# Substitutions in a nanobody against a cupin domain protein

The target is a cupin type-2 domain-containing protein from the Terrabacteria group.

Target sequence: MQVIRWQESNPPDEEELRQKMQEQGLAPYSWSNGPGDTYAVHSHSYDKVLYCVRGSIRFVLPDTPGPEGIIDLEPGDCMILPAGTRHSAFVGPKGVTCMEAQRTPTRRPQGQKQVER

Starting nanobody, numbered sequentially along the chain: QVQLQESGGGLVQAGGSLRVSCAASGRTISNYAVAWFRQAPGKEREFLAAMDSKTGTGYGDSVRGRFTISRDYAKNSVDLQLDGLRPEDTAVYYCAAALNVESFVNPEDYDYWGQGTQVTVSS

All structures and changes in binding described here are computed predictions, and none has been checked by experiment.

## Trial 1: D52Y/G58R/S103W

After D52Y/G58R/S103W, the binder is predicted to show a large loss in affinity relative to the starting design, which remains the baseline. Before the change, D52 in the binder's CDR2 hydrogen bonds to target Y39, and G58 only grazes target S30 and W31. In CDR3, S103 rests against target Y46 and hydrogen bonds to Q102. The variant has no reliable pose. All three replacements are much larger, so crowding is plausible, but none can be singled out.

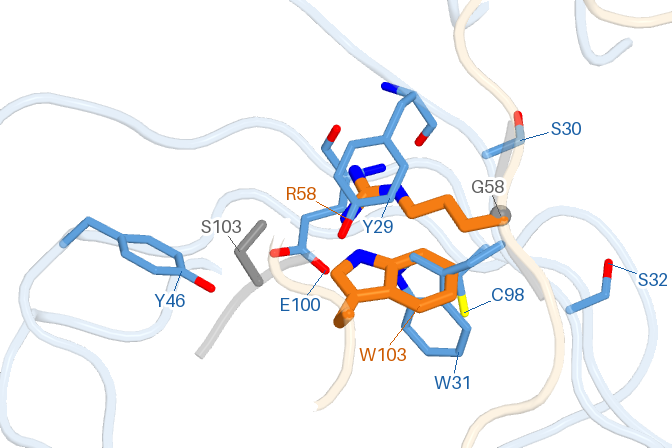
S103W and G58R near target Y29, S30, W31 and Y46, with old side chains in gray, new ones in orange and target residues in blue. Each close-up shows one of several predicted models, with close polar atoms joined by dashes; the description keeps to bonds found in a majority of the models.

## Trial 2: G58N/Y59F/V105I

G58N/Y59F/V105I is predicted to be strongly unfavorable for binding. In the baseline, binder Y59 forms a main-chain hydrogen bond with S30 on a target strand, while binder V105 lies against target Y29. Removing a hydroxyl at 59 and adding a methylene at 105 look mild, and asparagine at 58 introduces a side chain where there was none. With no dependable model of the complex, the cause stays open.

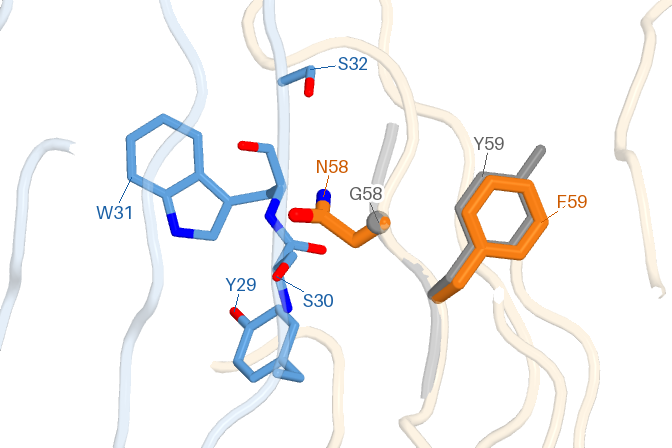
Y59F and G58N beside target Y29, S30, W31 and S32.

## Trial 3: E102K

It would seem that E102K leaves predicted affinity far lower. Binder E102 in CDR3 nestles against the target loop of H44, S45 and Y46. Its backbone hydrogen bonds to H44 and Y46, and its side chain to both the backbone and hydroxyl of S45. Lysine reverses the charge and cannot accept hydrogen bonds through its side chain, which may be why the variant finds no convincing pose.

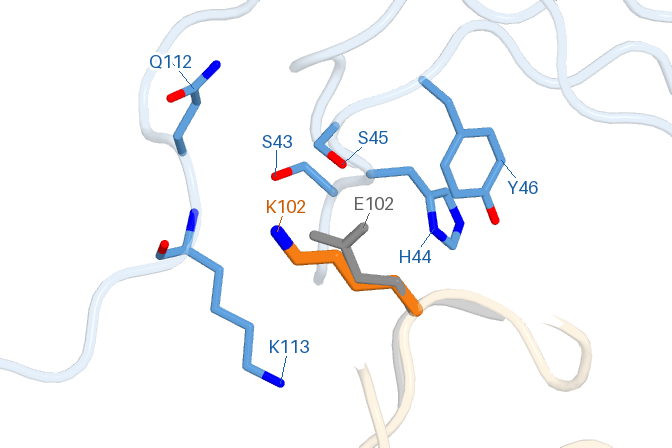
E102K at the target loop from S43 to Y46.

## Trial 4: D52E/T57S/N106Q

The binder is altered by D52E/T57S/N106Q, and its predicted grip on the target is greatly loosened. In the baseline, binder D52 and N106 hydrogen bond to target Y39 and Q102 respectively, and binder T57 pairs its backbone with that of target S32. Each substitution keeps its chemical class, yet the binding mode becomes uncertain. Longer side chains at 52 and 106 could misplace their polar tips, though this trial cannot separate the effects.

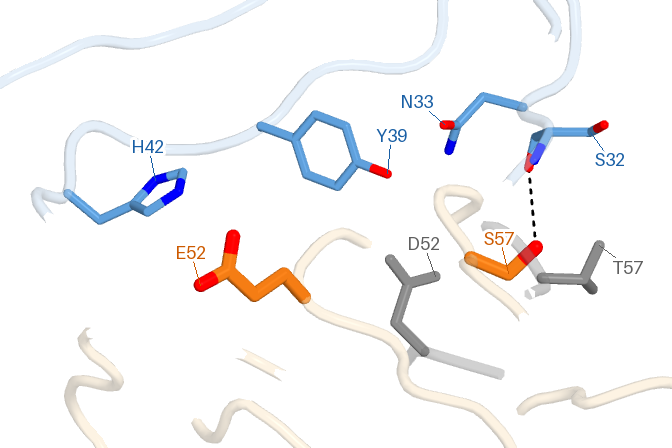
T57S and D52E near target S32, N33, Y39 and H42.

## Trial 5: T57H

For the T57H variant, the modelled interface binds better. Histidine keeps the main-chain hydrogen bond between binder position 57 and target S32, and it now also leans against that serine. The likely benefit is extra contact surface at no cost to the backbone pairing. T57H is carried into the baseline.

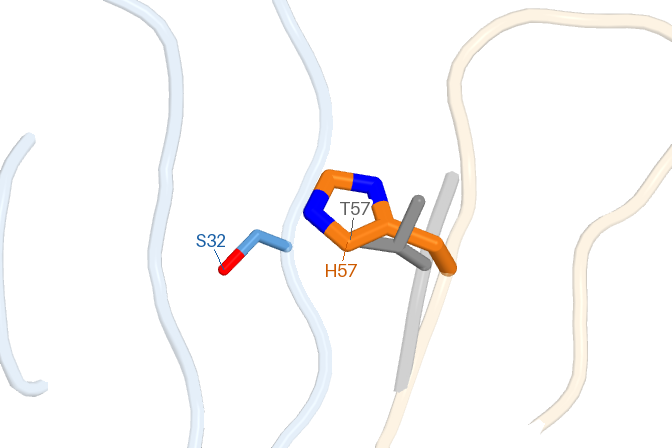
T57H next to target S32.

## Trial 6: Y59R

After Y59R, the binder is expected to show a large loss in affinity against the baseline. Binder Y59 holds target S30 through its backbone, a bond that arginine could in principle keep, so the contacts do not explain why the variant lacks a credible pose. The aromatic ring may support the shape of CDR2, or a positive charge may be unwelcome here.

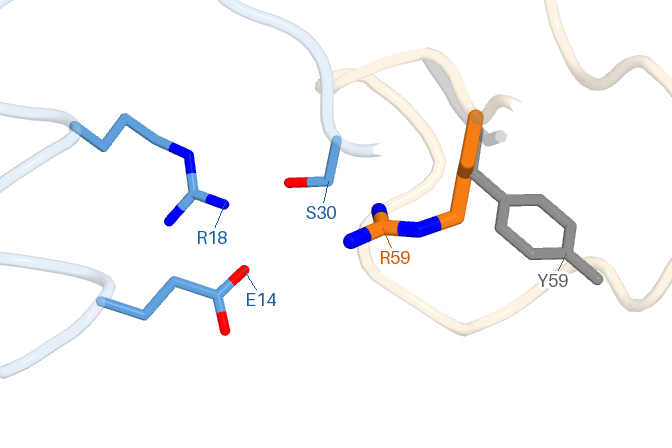
Y59R with target E14, R18 and S30.

## Trial 7: D52F

D52F is computed to be unfavorable for binding. The binder gives up the hydrogen bond from D52 to target Y39, and the new ring settles against target W31 and Y39.

Neighboring contacts shift as well. Binder S53 gains hydrogen bonds to target N33 and D37, and binder T55 moves its packing from D37 to N33. Binder K54 loses its hydrogen bond to the target T38 backbone and its contact with Y39. The added aromatic contact apparently does not repay the disturbance to CDR2.

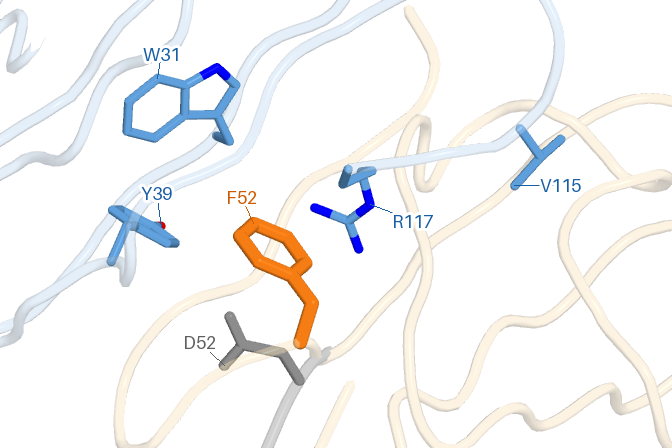
D52F with target W31, Y39, V115 and R117.

## Trial 8: G58D/Y59K/N106E

It would seem that G58D/Y59K/N106E leaves computed affinity much lower. In the baseline, binder G58 and Y59 run alongside target S30 and W31, and binder N106 now only brushes target Q102. The variant introduces three charges and cannot be placed reliably on the target. Charged groups are costly to bury without partners, but the responsibility cannot be divided among these substitutions.

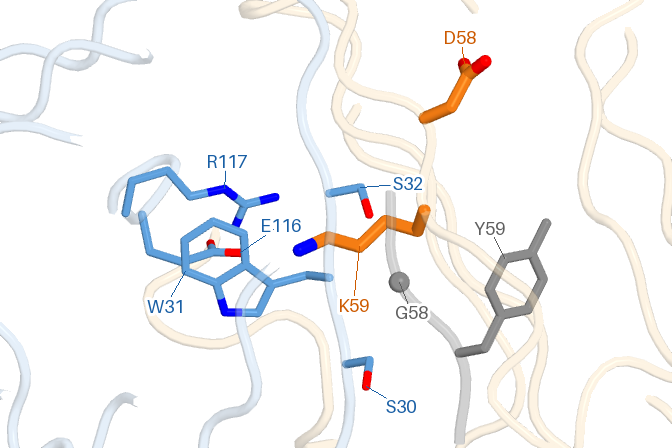
Y59K and G58D near target S30, W31 and S32.

## Trial 9: T55L

The binder is altered by T55L, and its modelled grip is thereby loosened. T55 in CDR2 hydrogen bonds to the backbone of target G34, and it engages target D37 through packing and through both backbone and side-chain hydrogen bonds. Leucine has no hydroxyl and keeps no lasting contact with the target, which probably accounts for the decline.

Elsewhere, binder D61 replaces R64 in packing against target R18, and binder N100 loses touch with target V115.

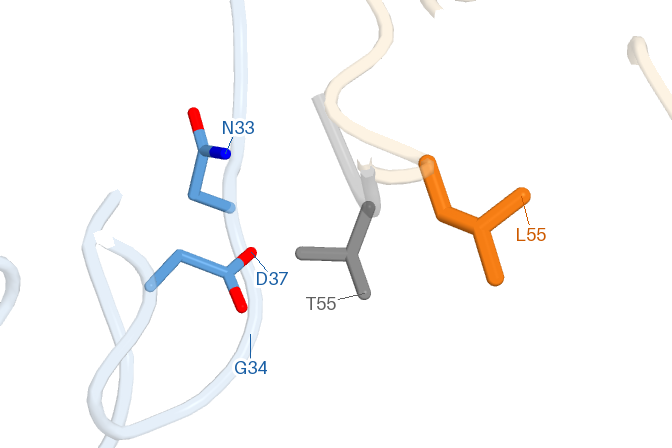
T55L beside target N33, G34 and D37.

## Trial 10: G56I

For the G56I variant, the interface is predicted to bind far worse. Binder G56 in CDR2 makes only glancing contact with target S32, N33, D37, Y39 and R117. With isoleucine there, no trustworthy pose emerges. Its side chain branches right next to the backbone, and it may be too awkward in shape for this part of the loop.

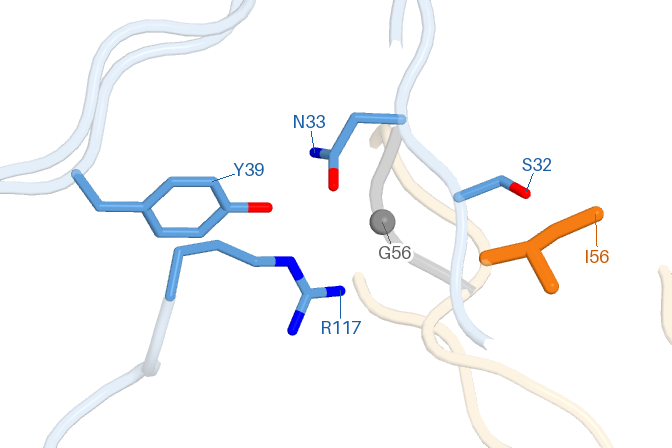
G56I among target S32, N33, Y39 and R117.

## Trial 11: G56F

After G56F, the binder is predicted to show a gain in affinity over the baseline. The ring lies against target W31 and N33, replacing glycine's faint contacts, and binder K54 gains contact with target D37. This comes despite binder N100 leaving target Q114 and V115, and binder E102 no longer packing against target Y46.

Phenylalanine is larger than isoleucine, so size alone cannot explain the previous trial. A flat ring on an unbranched beta carbon probably suits the space beside the tryptophan. G56F joins T57H in the baseline.

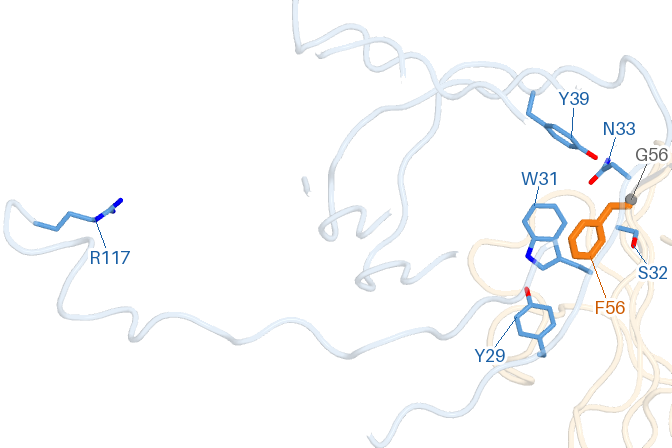
G56F with target W31, S32, N33 and Y39.

## Trial 12: T55S/H57P/E102P

T55S/H57P/E102P is predicted to be highly unfavorable, and the variant has no well-defined pose. In the baseline, binder H57 and E102 both use their backbones to hydrogen bond, to target S32 and to target H44 and Y46 respectively. Proline lacks an amide hydrogen and restricts the chain, so either replacement could be disruptive. Serine at 55 keeps a hydroxyl for the target's G34 and D37, but its own effect is hidden.

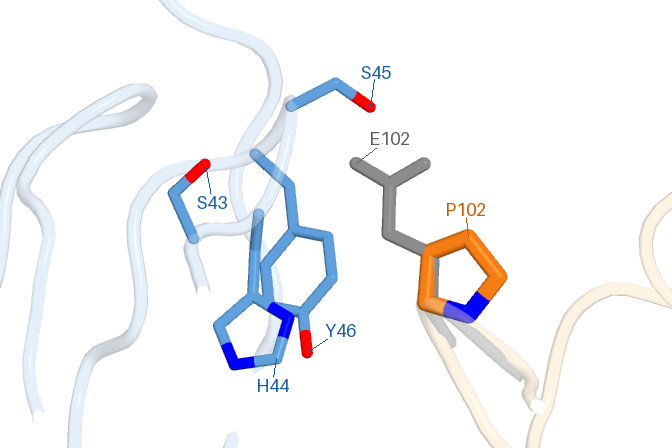
E102P at target S43, H44, S45 and Y46.

## Trial 13: T55R/G58S/V105T

It would seem that T55R/G58S/V105T leaves expected affinity far lower. Arginine might look like a partner for target D37, but it removes the compact threonine that bonds there. Serine adds bulk at binder position 58, and threonine at 105 puts a hydroxyl where valine meets target Y29. The complex cannot be modelled with confidence, and any of the three could contribute.

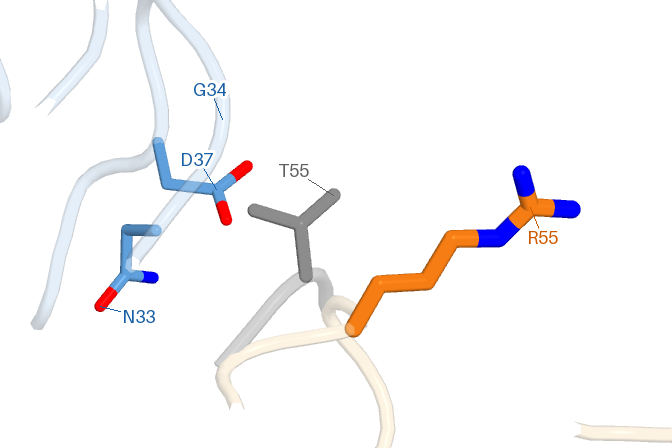
T55R near target N33, G34 and D37.

## Trial 14: Y59K

The binder is altered by Y59K, this time alone, and its predicted grip is sharply loosened. The baseline has a main-chain bond from binder Y59 to target S30, whereas the variant has no settled pose. As with arginine, that contact offers no explanation. Both results suggest that a flexible, positive side chain is a poor substitute for this tyrosine.

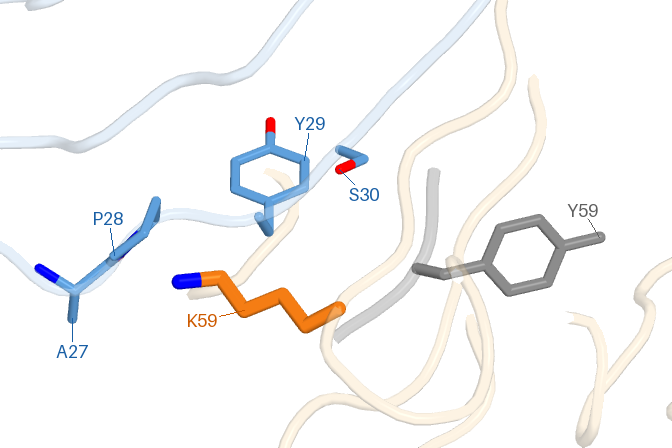
Y59K alongside target A27, P28, Y29 and S30.

## Trial 15: T55L

For the T55L variant, now made on the baseline containing F56, the interface is computed to bind far worse. The binder again gives up the threonine that bonds to target G34 and D37, and this time no reliable pose remains. The predicted loss is larger than in trial 9, so the neighboring ring does not appear to make these polar contacts dispensable.

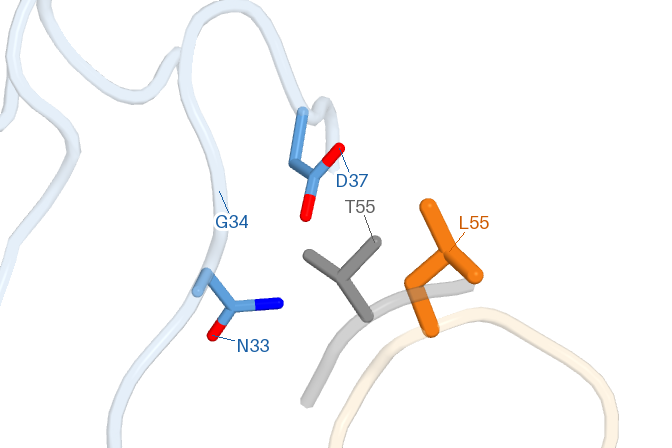
T55L with target N33, G34 and D37.

## Trial 16: E102G

After E102G, the binder is expected to show a loss in affinity relative to the baseline. Glycine only skims target H44 and Y46. The side-chain bonds to target S45 disappear, and so do the hydrogen bonds made by the binder's backbone at 102. This suggests that the acidic side chain also holds its own backbone in position against the target loop.

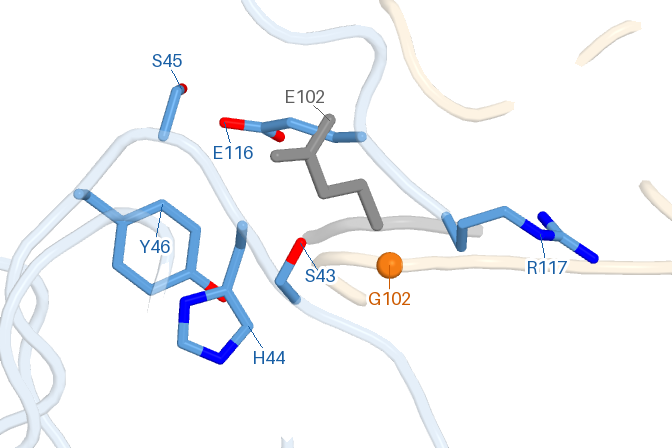
E102G by target S43, H44, S45 and Y46.

## Trial 17: S53D/H57T/E102D

S53D/H57T/E102D is predicted to be favorable for binding. Binder D102 keeps glutamate's hydrogen bonds to target H44, S45 and Y46, and now packs against H44 and Y46 instead of H44 and S45. Binder position 53 has no persistent target contact before or after. Restoring threonine at 57 keeps the backbone bond to target S32 but gives up histidine's packing, and binder K54 loses its bond to the target T38 backbone.

The shorter acid may fit the loop more snugly, but no substitution here is tested alone, so none can take the credit. All three enter the baseline.

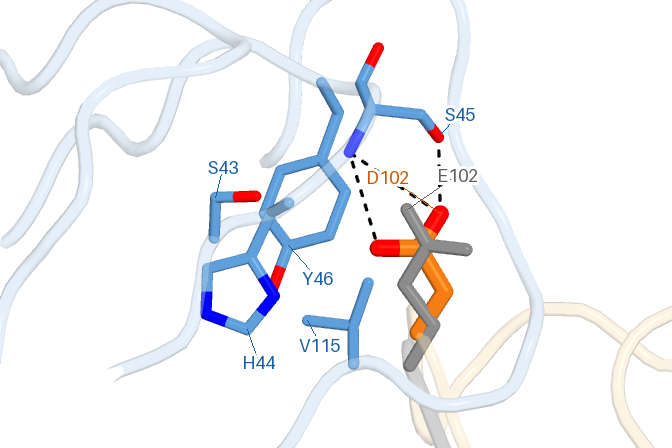
E102D with target S43, H44, S45 and Y46.

## Trial 18: F56W/G58P/V105I

It would seem that F56W/G58P/V105I leaves modelled affinity much lower. In the baseline, binder F56 rests on target W31 and N33, G58 passes lightly along target Y29 to W31, and V105 meets target Y29. The variant yields no dependable pose. Tryptophan or isoleucine could overfill their sites, and proline could distort the paired backbone on either side of 58, but these possibilities cannot be told apart.

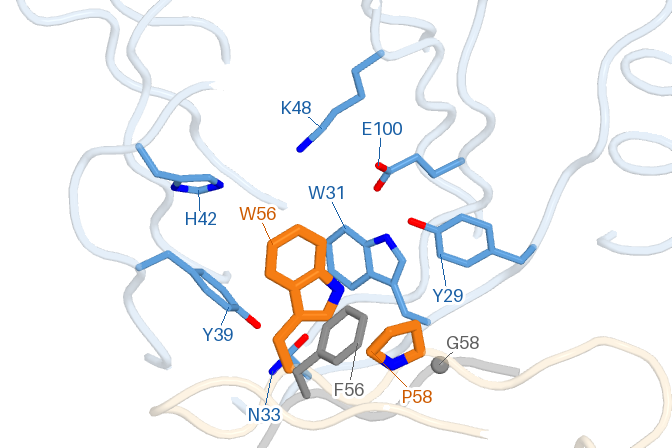
F56W and G58P near target Y29, W31, N33 and Y39.

## The resulting design

The best design is the one from trial 17, which is predicted to bind far better than the start and has a confidently modelled interface. It carries S53D, G56F and E102D, with position 57 back at its original threonine.

Final sequence: QVQLQESGGGLVQAGGSLRVSCAASGRTISNYAVAWFRQAPGKEREFLAAMDDKTFTGYGDSVRGRFTISRDYAKNSVDLQLDGLRPEDTAVYYCAAALNVDSFVNPEDYDYWGQGTQVTVSS

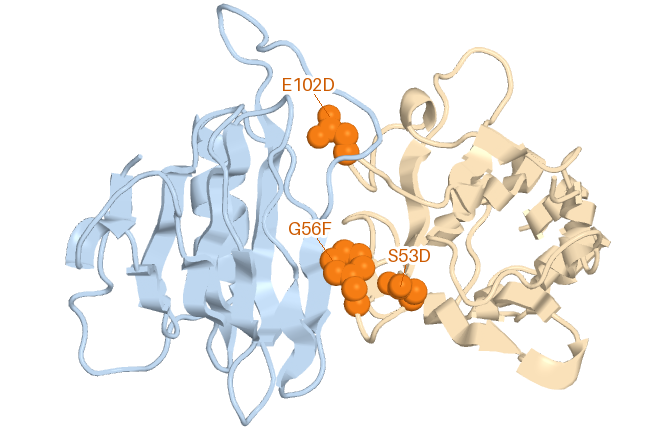
The whole final complex, with the target in pale blue, the binder in pale orange and side chains that differ from the start as orange spheres.

## What this target wants from a binder

The predictions favor a CDR2 that pairs with the target's strand, through the backbones of binder 57 and 59 with target S32 and S30. Position 57 accepts threonine or histidine, while 59 is best left as tyrosine. They also favor phenylalanine at 56 against target W31 and N33, threonine at 55 for target G34 and D37, and aspartate at 52 for target Y39.

In CDR3, they favor an acidic residue at 102 for the target loop from H44 to Y46. The best design also keeps S103 against target Y46 and Q102, and V105 with framework F47 against target Y29. Framework D61 and R64 form salt bridges with target R18 and E15. None of these supporting positions is varied alone.

The predictions argue against phenylalanine at 52, leucine at 55, isoleucine at 56, lysine or arginine at 59, and lysine or glycine at 102. Glycine at 58 is the cautious choice, as is avoiding proline where the backbone bonds to the target, though that evidence comes only from combined substitutions.